A histidine on a short loop between helices sits at the centre of this site, with a lysine beside it. The target is a bacterial DUF982 domain-containing protein, and the binder is an antibody Fv.

Target sequence: MPWGVEDAVKHTHKATTPALQALWVKVANTCLAHTGDEGRAIREANAVVARQVEHPHHIPPEQG

Starting binder: VH: QVQLQQWGAGLLKPSETLSLTCAVYGGSLRNHFWSWIRQPPGKGLEWIGEIYNSSTTKYNPSLKSRVTMSVDTSKNQFSLKVSSVTAADTAVYFCARRHVVNGNTGVWGKGTTVTVSS VL: QSVLTQPPSASGTPGQRVSISCSGSSSYIEGSEVWWYQQLPGTAPKLLIFDNNKRPSGVPDRFSGSKSGTSASLAISGLRSEDEADYYCAADDDIDNLFVFGTGTKVTVL

Backbone model:
Amino acid sequence: MPWGVEDAVKHTHKATTPALQALWVKVANTCLAHTGDEGRAIREANAVVARQVEHPHHIPPEQG
Amino acid sequence: QVQLQQWGAGLLKPSETLSLTCAVYGGSLRNHFWSWIRQPPGKGLEWIGEIYNSSTTKYNPSLKSRVTMSVDTSKNQFSLKVSSVTAADTAVYFCARRHVVNGNTGVWGKGTTVTVSS
Amino acid sequence: QSVLTQPPSASGTPGQRVSISCSGSSSYIEGSEVWWYQQLPGTAPKLLIFDNNKRPSGVPDRFSGSKSGTSASLAISGLRSEDEADYYCAADDDIDNLFVFGTGTKVTVL
């Protein structure tokens, strides 16, 4: 079940920009494809976004 | 600095719909989570729900069937409706912006007292 | 639905350290971030701690937060009379982002 950018904000309040939402989607869908575990994929994506918000100097910009 | 001003009807009869509005001054609604929280007299805080960018909502499961939140972007406002109220909905209602980091800070309204007559 | 449990009260004398616990399910504490709010009588809550241990600008460093396992803690060092208030932890669950407040702790300064 692949996620889109609109799903990021449903699972974390930290995905406040399009770039953070795109990062969430990439991590979540990659983890889901690898593990088949939705809960684990969401938790991993949330953790990656949380770390990026704390260290904001290295997200490639998304258009928008 | 961002400030919130909230208002709505303070006295309701059972079965009516509670309607509250929160206006945002000094900032944009975009890229923030906007919340409603309530506190019954003498009791703790209860999160009602939040809305992101006028359309994406989350609601407290215990209230979800009766709660609607919305945004009016032209007025820079967000709103709460609670249908079919009872005395259990008597509380102070707060609007708030969710704090994310120091560069994306939270702020709270001053509260609106809502009383549902018995 | 999960409950974040706090002691109903805590107390200390001026200058002492007071700690308030917050415990709940692993989805709210272990897998997510904990928030702490202060509520002075008759006022809106004020955020003291976000992301387990970070202070918003303007919050004094005598307020500190920590998290271990399924438990989080707020510590108030150098207790002052103005710290007499209600304190709430809060958290999202780590899946559905469903926010919940703790049961609340009344801090009394003796």

All structures and outcomes here are computed predictions rather than measurements, and real binding may differ. Binder residues carry H: or L: for the heavy or light chain, numbered sequentially along each; target residues have no prefix.

In the starting model, that histidine, His13, meets H:Phe33, H:Arg98, L:Trp35 and L:Asp92, while Lys14 pairs with L:Asp51. Heavy-chain loops cover Val9, Lys10 and Thr16, and CDR-L3 reaches from His11 to the helix bearing Arg43. Each mutant is compared with the reference, the best design so far.

## Mutant 1: L:Asp51

With leucine in place of L:Asp51, the binder is predicted to bind far worse. The CDR-L2 aspartate forms a salt bridge with Lys14, which leucine cannot do. The mutant has no reliable pose to inspect, but a lysine left without its countercharge is a plausible cause.

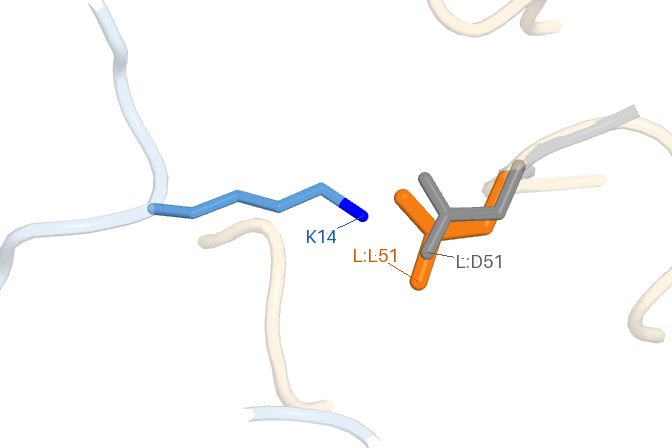
Leucine in place of L:Asp51 near Lys14, overlaid on the reference pose, with the old side chain gray, the new one orange and target residues blue. The close-ups each come from a single predicted structure, whose polar contacts are dashed; a bond that most other predictions lack is treated as absent in the text.

## Mutant 2: H:Asn31 and L:Asn97

Arginine in place of H:Asn31, serine in place of L:Asn97: the prediction is about the same binding. In CDR-H1, asparagine rests against Thr16, whereas arginine only grazes Thr16 and Pro18. In CDR-L3, serine keeps the contacts with His11 and Thr12. H:Arg98 gains a hydrogen bond to His13, but neither swap is kept.

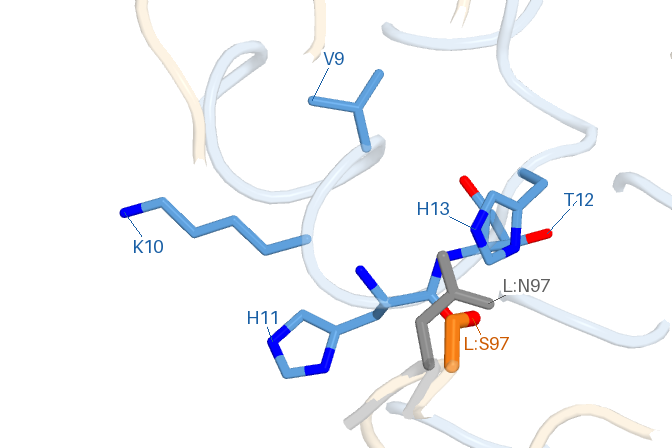
Serine in place of L:Asn97, beside the target stretch from Val9 to His13.

## Mutant 3: H:Asn31 and L:Ile95

Were the binder to take tyrosine in place of H:Asn31 and proline in place of L:Ile95, we would expect little change in binding. Tyrosine lies against Pro18 as well as Thr16. Proline gives up isoleucine's backbone hydrogen bond to His11 and its packing against Gly39, Ile42 and Arg43. L:Asp94 also lets go of Arg43 and Asn46, and L:Asn97 of Thr12, while H:Arg98 gains a hydrogen bond to His13. The contacts do not explain why these losses cost so little. The reference stands.

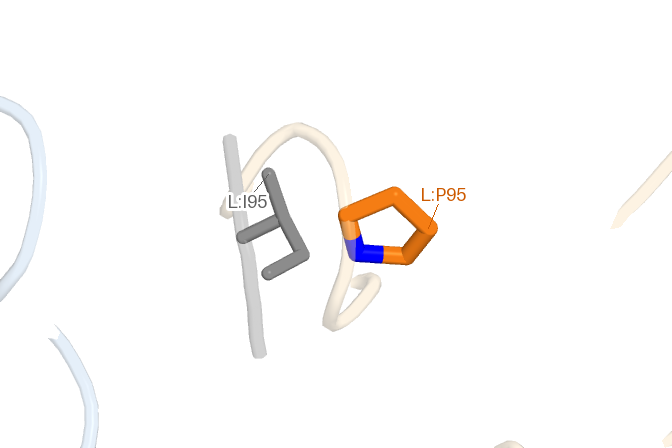
Proline in place of L:Ile95, with the old binder overlaid on the new pose and no target residue near enough to draw.

## Mutant 4: H:Tyr52 and L:Asn97

With phenylalanine in place of H:Tyr52 and alanine in place of L:Asn97, predicted binding improves. The CDR-H2 ring still covers Val9 and Thr16, although the hydrogen bonds to Gln21 and the Thr16 backbone go with the hydroxyl. Alanine keeps His11 but loses Thr12, and H:Arg98 gains a hydrogen bond to His13. The discarded polar groups may not repay the cost of shedding their water, but neither swap can be credited alone. Both enter the reference.

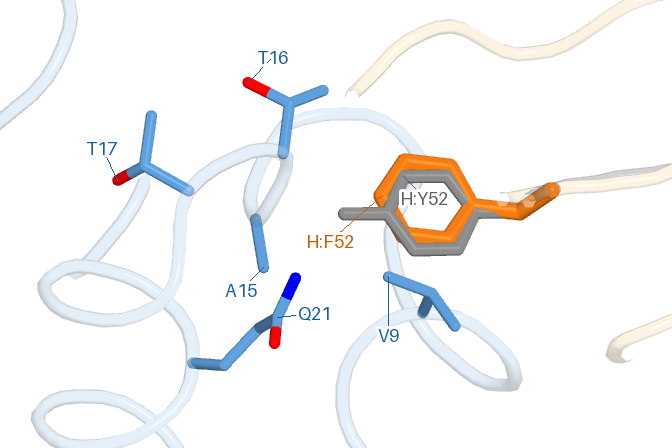
Phenylalanine in place of H:Tyr52, with Val9, Thr16 and Gln21 among the target residues shown.

## Mutant 5: L:Asp96

Threonine in place of L:Asp96: the computed call is better binding. Aspartate only brushes Lys10 and His11, and threonine only Lys10, so direct contact explains little. The neighbouring L:Asp94, however, gains a salt bridge with Arg43. Removing a charge from this acidic loop may let it settle more favorably. The threonine is carried forward.

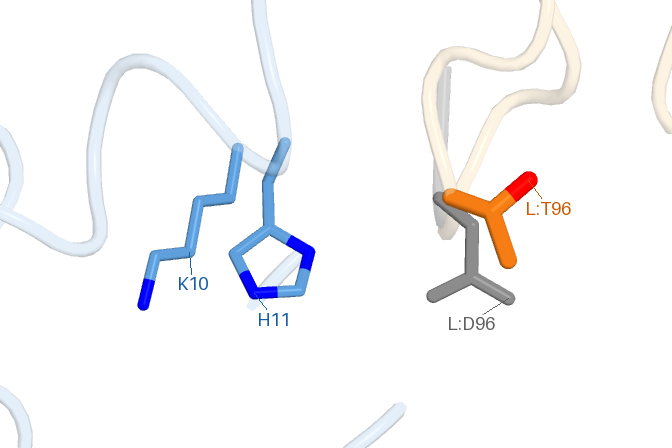
Threonine in place of L:Asp96, near Lys10 and His11.

## Mutant 6: H:Arg98

Give the binder leucine in place of H:Arg98, and the expected result is stronger binding. The CDR-H3 arginine lies against His13, while leucine makes no lasting target contact. Instead, H:His99 and L:Asp92 now pack against His13, although H:Asn31 loosens from Thr16 and H:Val100 from Lys14. Removing a long, charged side chain plausibly lets its neighbours fit around the histidine. This mutant becomes the reference.

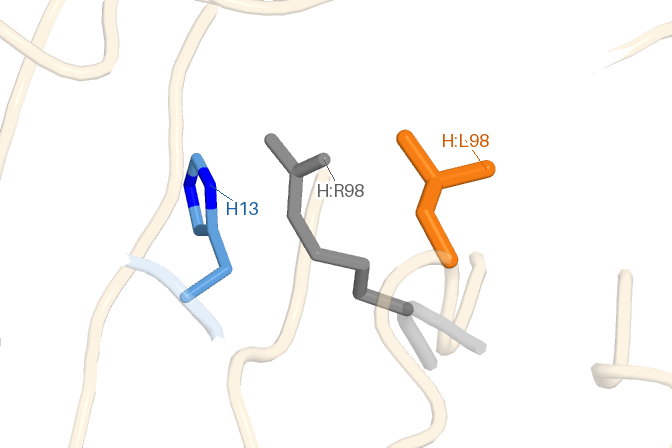
Leucine in place of H:Arg98, shown with His13.

## Mutant 7: H:Phe33

With tyrosine in place of H:Phe33, the binder is expected to bind worse. Both rings contact Val9, His13 and Thr16, and tyrosine adds hydrogen bonds to the backbone of Val9 and Thr12. The contacts alone therefore do not explain the loss; perhaps burying the hydroxyl costs more than its bonds return. Phenylalanine stays.

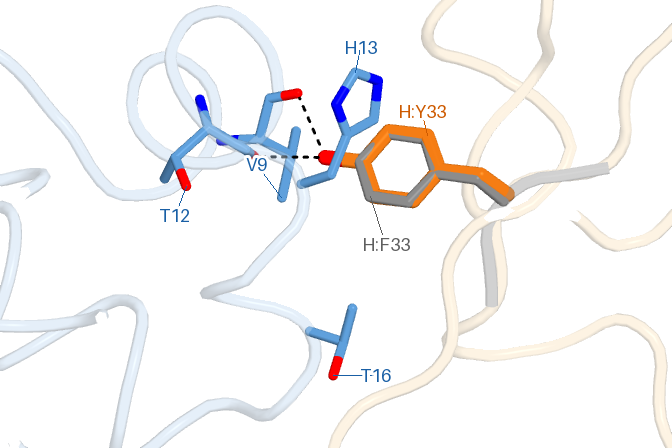
Tyrosine in place of H:Phe33, among Val9, Thr12, His13 and Thr16.

## Mutant 8: L:Glu33

Aspartate in place of L:Glu33: no real difference is predicted. In the reference, this CDR-L1 glutamate joins L:Asp51 in pairing with Lys14. Aspartate is one methylene shorter but still makes the salt bridge, probably helped by the lysine's flexibility. The reference keeps glutamate.

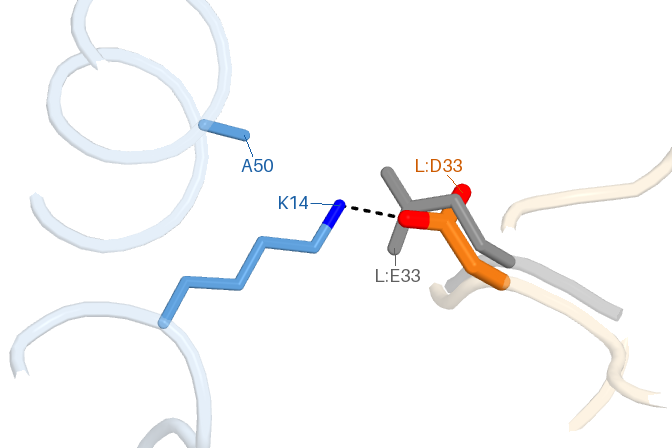
Aspartate in place of L:Glu33, with Lys14 and Ala50.

## Mutant 9: H:Thr56 and L:Glu33

Were the binder to carry aspartate in place of H:Thr56 and tyrosine in place of L:Glu33, the predicted result would be a large loss of binding. The CDR-H2 threonine sits against Val9 and Lys10, whereas aspartate scarcely reaches Val9. Tyrosine trades the salt bridge for packing against Lys14 and Ala50, and the binder shifts on the target. A charge may be ill suited beside valine, but either swap could be responsible.

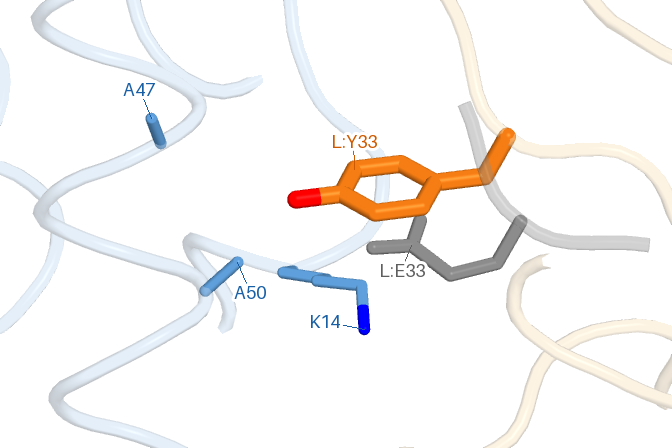
Tyrosine in place of L:Glu33, with Lys14, Ala47 and Ala50.

## Mutant 10: H:Thr56 and L:Glu33

With tryptophan in place of H:Thr56 and arginine in place of L:Glu33, modelled binding is far worse. The pose moves: tryptophan meets Lys26 and Val27 instead of Val9 and Lys10, and arginine skims Val5 with no bridge to Lys14. H:Lys58 loses its hydrogen bond to the Lys10 backbone, and L:Lys54 its salt bridge with Glu54. Added bulk, charge repulsion or both may displace the binder.

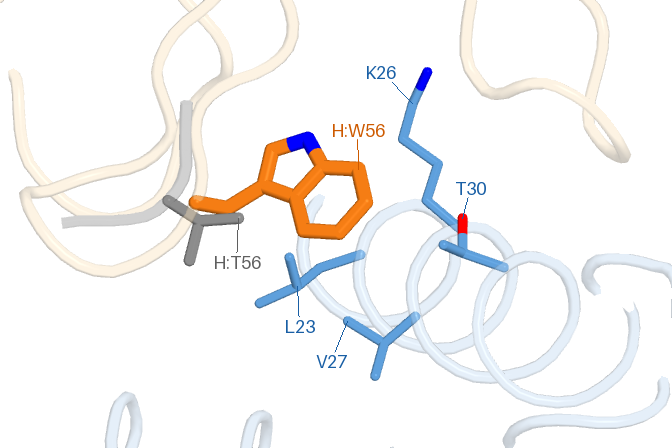
Tryptophan in place of H:Thr56, with the old binder overlaid on the new pose, near Leu23, Lys26, Val27 and Thr30.

## Mutant 11: L:Asp51

Glutamate in place of L:Asp51: the call is essentially unchanged predicted binding. The longer acid preserves the salt bridge with Lys14. Set beside the leucine of mutant 1, this suggests that charge matters more here than exact length. Aspartate is retained.

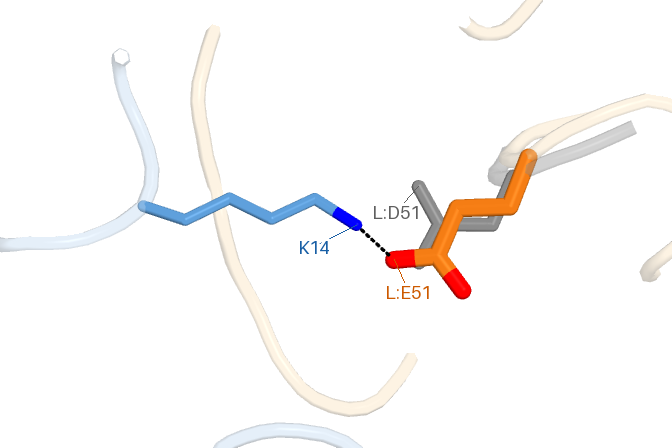
Glutamate in place of L:Asp51, beside Lys14.

## Mutant 12: L:Glu33

Put glutamine in place of L:Glu33, and binding is expected to stay about level. The neutral amide loses the salt bridge and makes only glancing contact with Lys14. This bridge seems dispensable, perhaps because L:Asp51 still supplies a countercharge, so its loss alone is unlikely to explain mutants 9 and 10. The reference is unchanged.

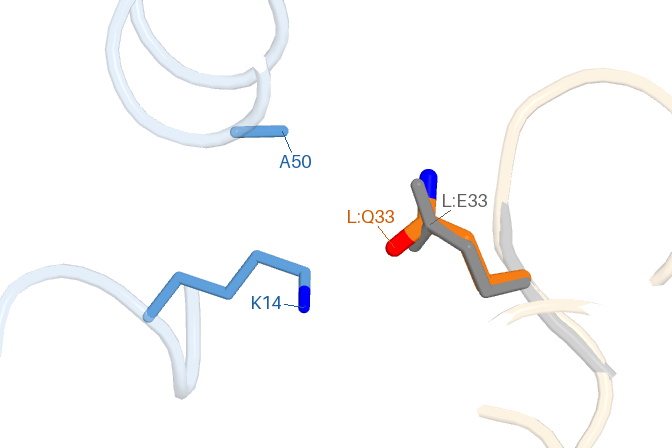
Glutamine in place of L:Glu33, with Lys14 and Ala50.

## Mutant 13: H:Phe33

With leucine in place of H:Phe33, predicted binding falls sharply. Phenylalanine spans Val9, His13 and Thr16, whereas the leucine mutant cannot be placed on the target with confidence. Taken with the tyrosine result, this suggests that the spot suits a flat aromatic ring without a polar tip, and that hydrophobicity alone is insufficient.

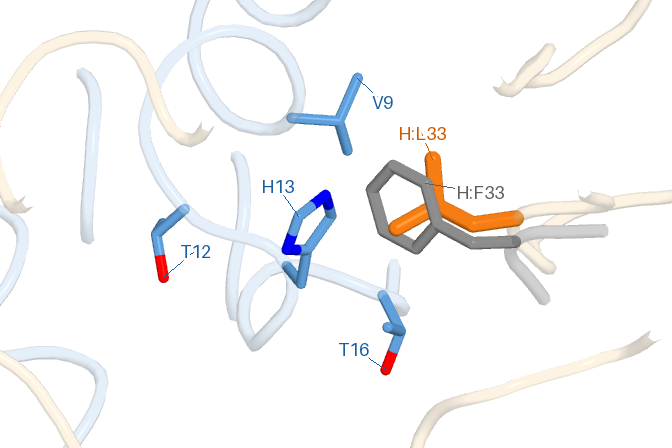
Leucine in place of H:Phe33, shown with Val9, Thr12, His13 and Thr16.

## Mutant 14: H:Phe52 and L:Ile95

Glycine in place of H:Phe52, proline in place of L:Ile95: the prediction is far weaker binding. Glycine removes the ring covering Val9 and Thr16, and proline replaces a residue that holds His11, Gly39, Ile42 and Arg43. No dependable pose emerges. Because proline is tolerated in mutant 3, suspicion falls on glycine, though the backgrounds differ and neither swap is tested alone.

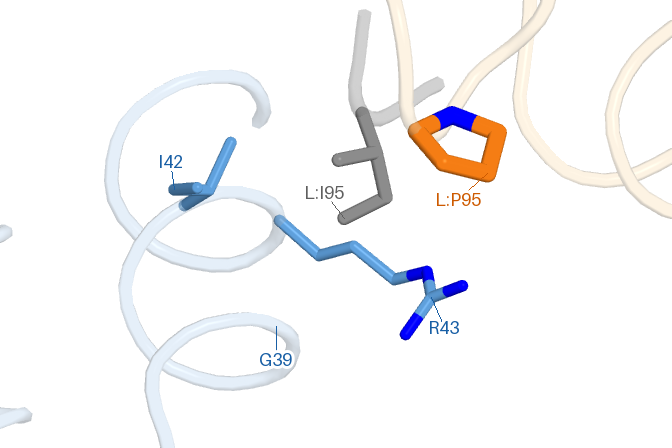
Proline in place of L:Ile95, overlaid on the reference pose beside Gly39, Ile42 and Arg43.

## Mutant 15: L:Ala97

Were the binder to take proline in place of L:Ala97, we would expect much poorer binding. Proline keeps the His11 contact and adds Lys10, but L:Asp92 no longer packs against His13 and L:Asp94 loses its salt bridge with Arg43. Proline restricts backbone geometry, so it may distort CDR-L3 where asparagine, serine and alanine do not.

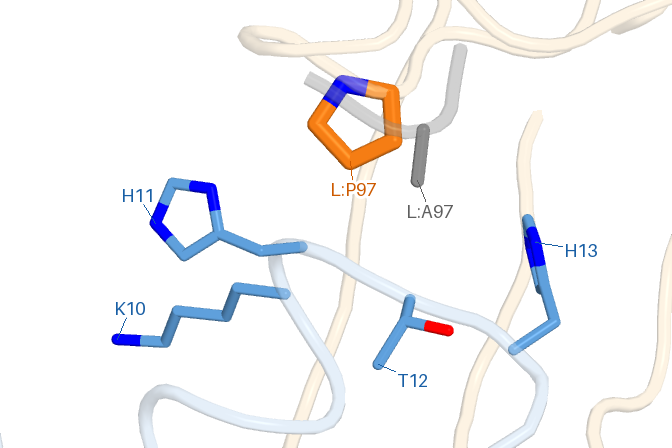
Proline in place of L:Ala97, alongside Lys10, His11, Thr12 and His13.

## Mutant 16: H:His99

With tyrosine in place of H:His99, the binder is predicted to bind about as well. Each side chain offers a ring and a polar group, and each residue both packs against His13 and hydrogen-bonds to it. H:Thr56 loses its Lys10 contact at little apparent cost. Histidine stays in the reference.

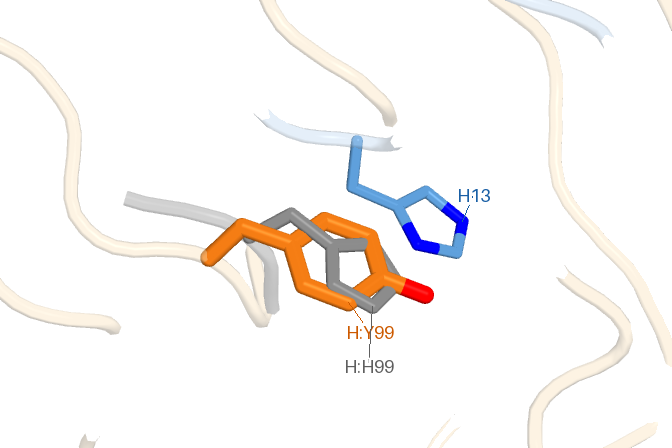
Tyrosine in place of H:His99, next to His13.

## Mutant 17: L:Ile95

Leucine in place of L:Ile95: computed binding hardly differs. Leucine preserves the backbone hydrogen bond to His11 and the packing against Gly39, Ile42 and Arg43. This helix surface seems indifferent to where the side chain branches. The swap is not carried forward.

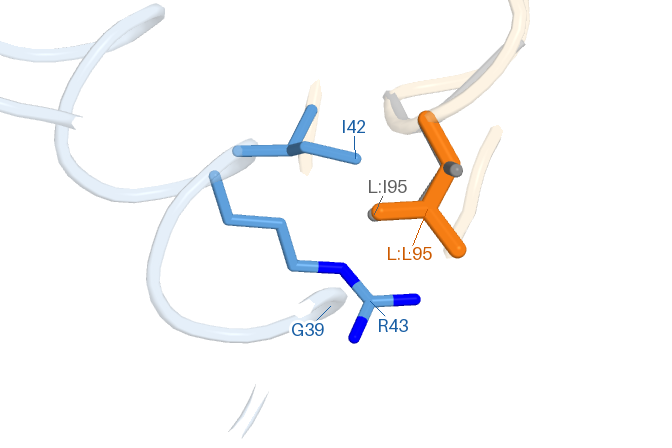
Leucine in place of L:Ile95, with Gly39, Ile42 and Arg43.

## Mutant 18: H:Asn31 and L:Asp94

Give the binder leucine in place of H:Asn31 and tyrosine in place of L:Asp94, and a large loss of binding is predicted. Leucine, like asparagine, only brushes Thr16. Tyrosine packs against Arg43 and hydrogen-bonds to it, but loses the salt bridge and the backbone hydrogen bond to Asn46; L:Ile95 also comes off Ile42 and Arg43. The light-chain swap is the likelier cause, though it is not isolated, and mutant 3 tolerates some of the same losses.

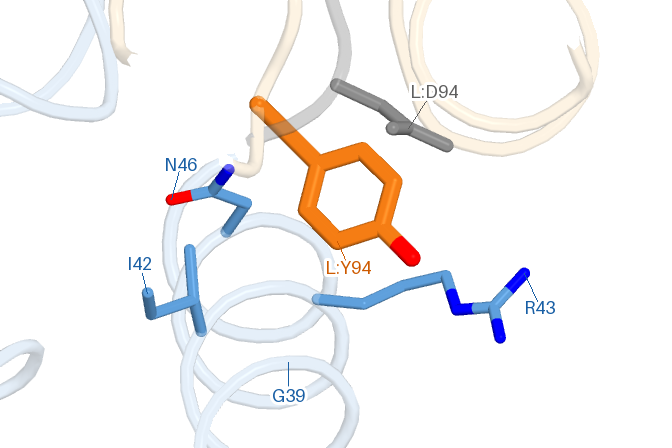
Tyrosine in place of L:Asp94, with Gly39, Ile42, Arg43 and Asn46.

## The design and its target

The best design overall is mutant 6: VH: QVQLQQWGAGLLKPSETLSLTCAVYGGSLRNHFWSWIRQPPGKGLEWIGEIFNSSTTKYNPSLKSRVTMSVDTSKNQFSLKVSSVTAADTAVYFCARLHVVNGNTGVWGKGTTVTVSS VL: QSVLTQPPSASGTPGQRVSISCSGSSSYIEGSEVWWYQQLPGTAPKLLIFDNNKRPSGVPDRFSGSKSGTSASLAISGLRSEDEADYYCAADDDITALFVFGTGTKVTVL

It carries phenylalanine in place of H:Tyr52, leucine in place of H:Arg98, threonine in place of L:Asp96 and alanine in place of L:Asn97. It is predicted to bind far better than the start, and its interface is modelled with confidence.

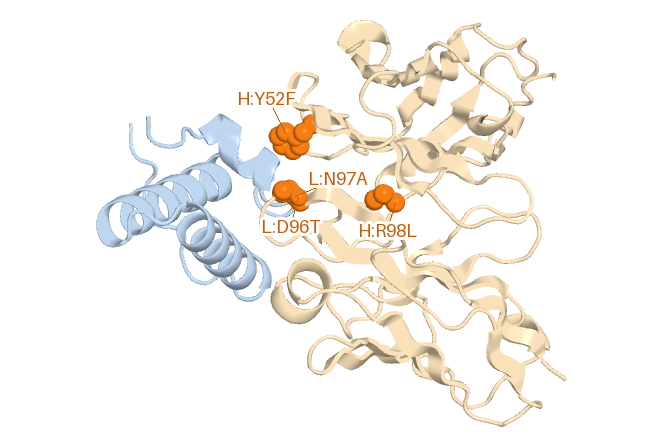
The whole final complex, with the target pale blue, the binder pale orange and side chains that differ from the start as orange spheres.

The predictions favor a close fit around His13 and its neighbours. Plain aromatic rings at H:Phe33 and H:Phe52 cover Val9 and Thr16, with the firmer evidence for H:Phe33, which also meets His13. H:Glu50, H:His99 and L:Asp92 hydrogen-bond to that histidine. Tyrosine serves about equally at H:99, while leucine is preferred to arginine at H:98.

Around this centre, they favor complementary charges. Lys14 wants an acid of either length at L:51, whereas L:33 accepts an acid or glutamine. L:Asp94 pairs with Arg43, and L:Lys54 with Glu54. CDR-L3 does well with isoleucine or leucine at L:95, threonine at L:96 and a small residue such as alanine at L:97.

They disfavor leucine at L:51, tyrosine or leucine at H:33, and proline at L:97. Paired swaps also warn, less directly, against glycine at H:52, aspartate or tryptophan at H:56, tyrosine or arginine at L:33, and tyrosine at L:94. On this target, an added hydrogen bond or contact is not by itself a sign of better predicted binding.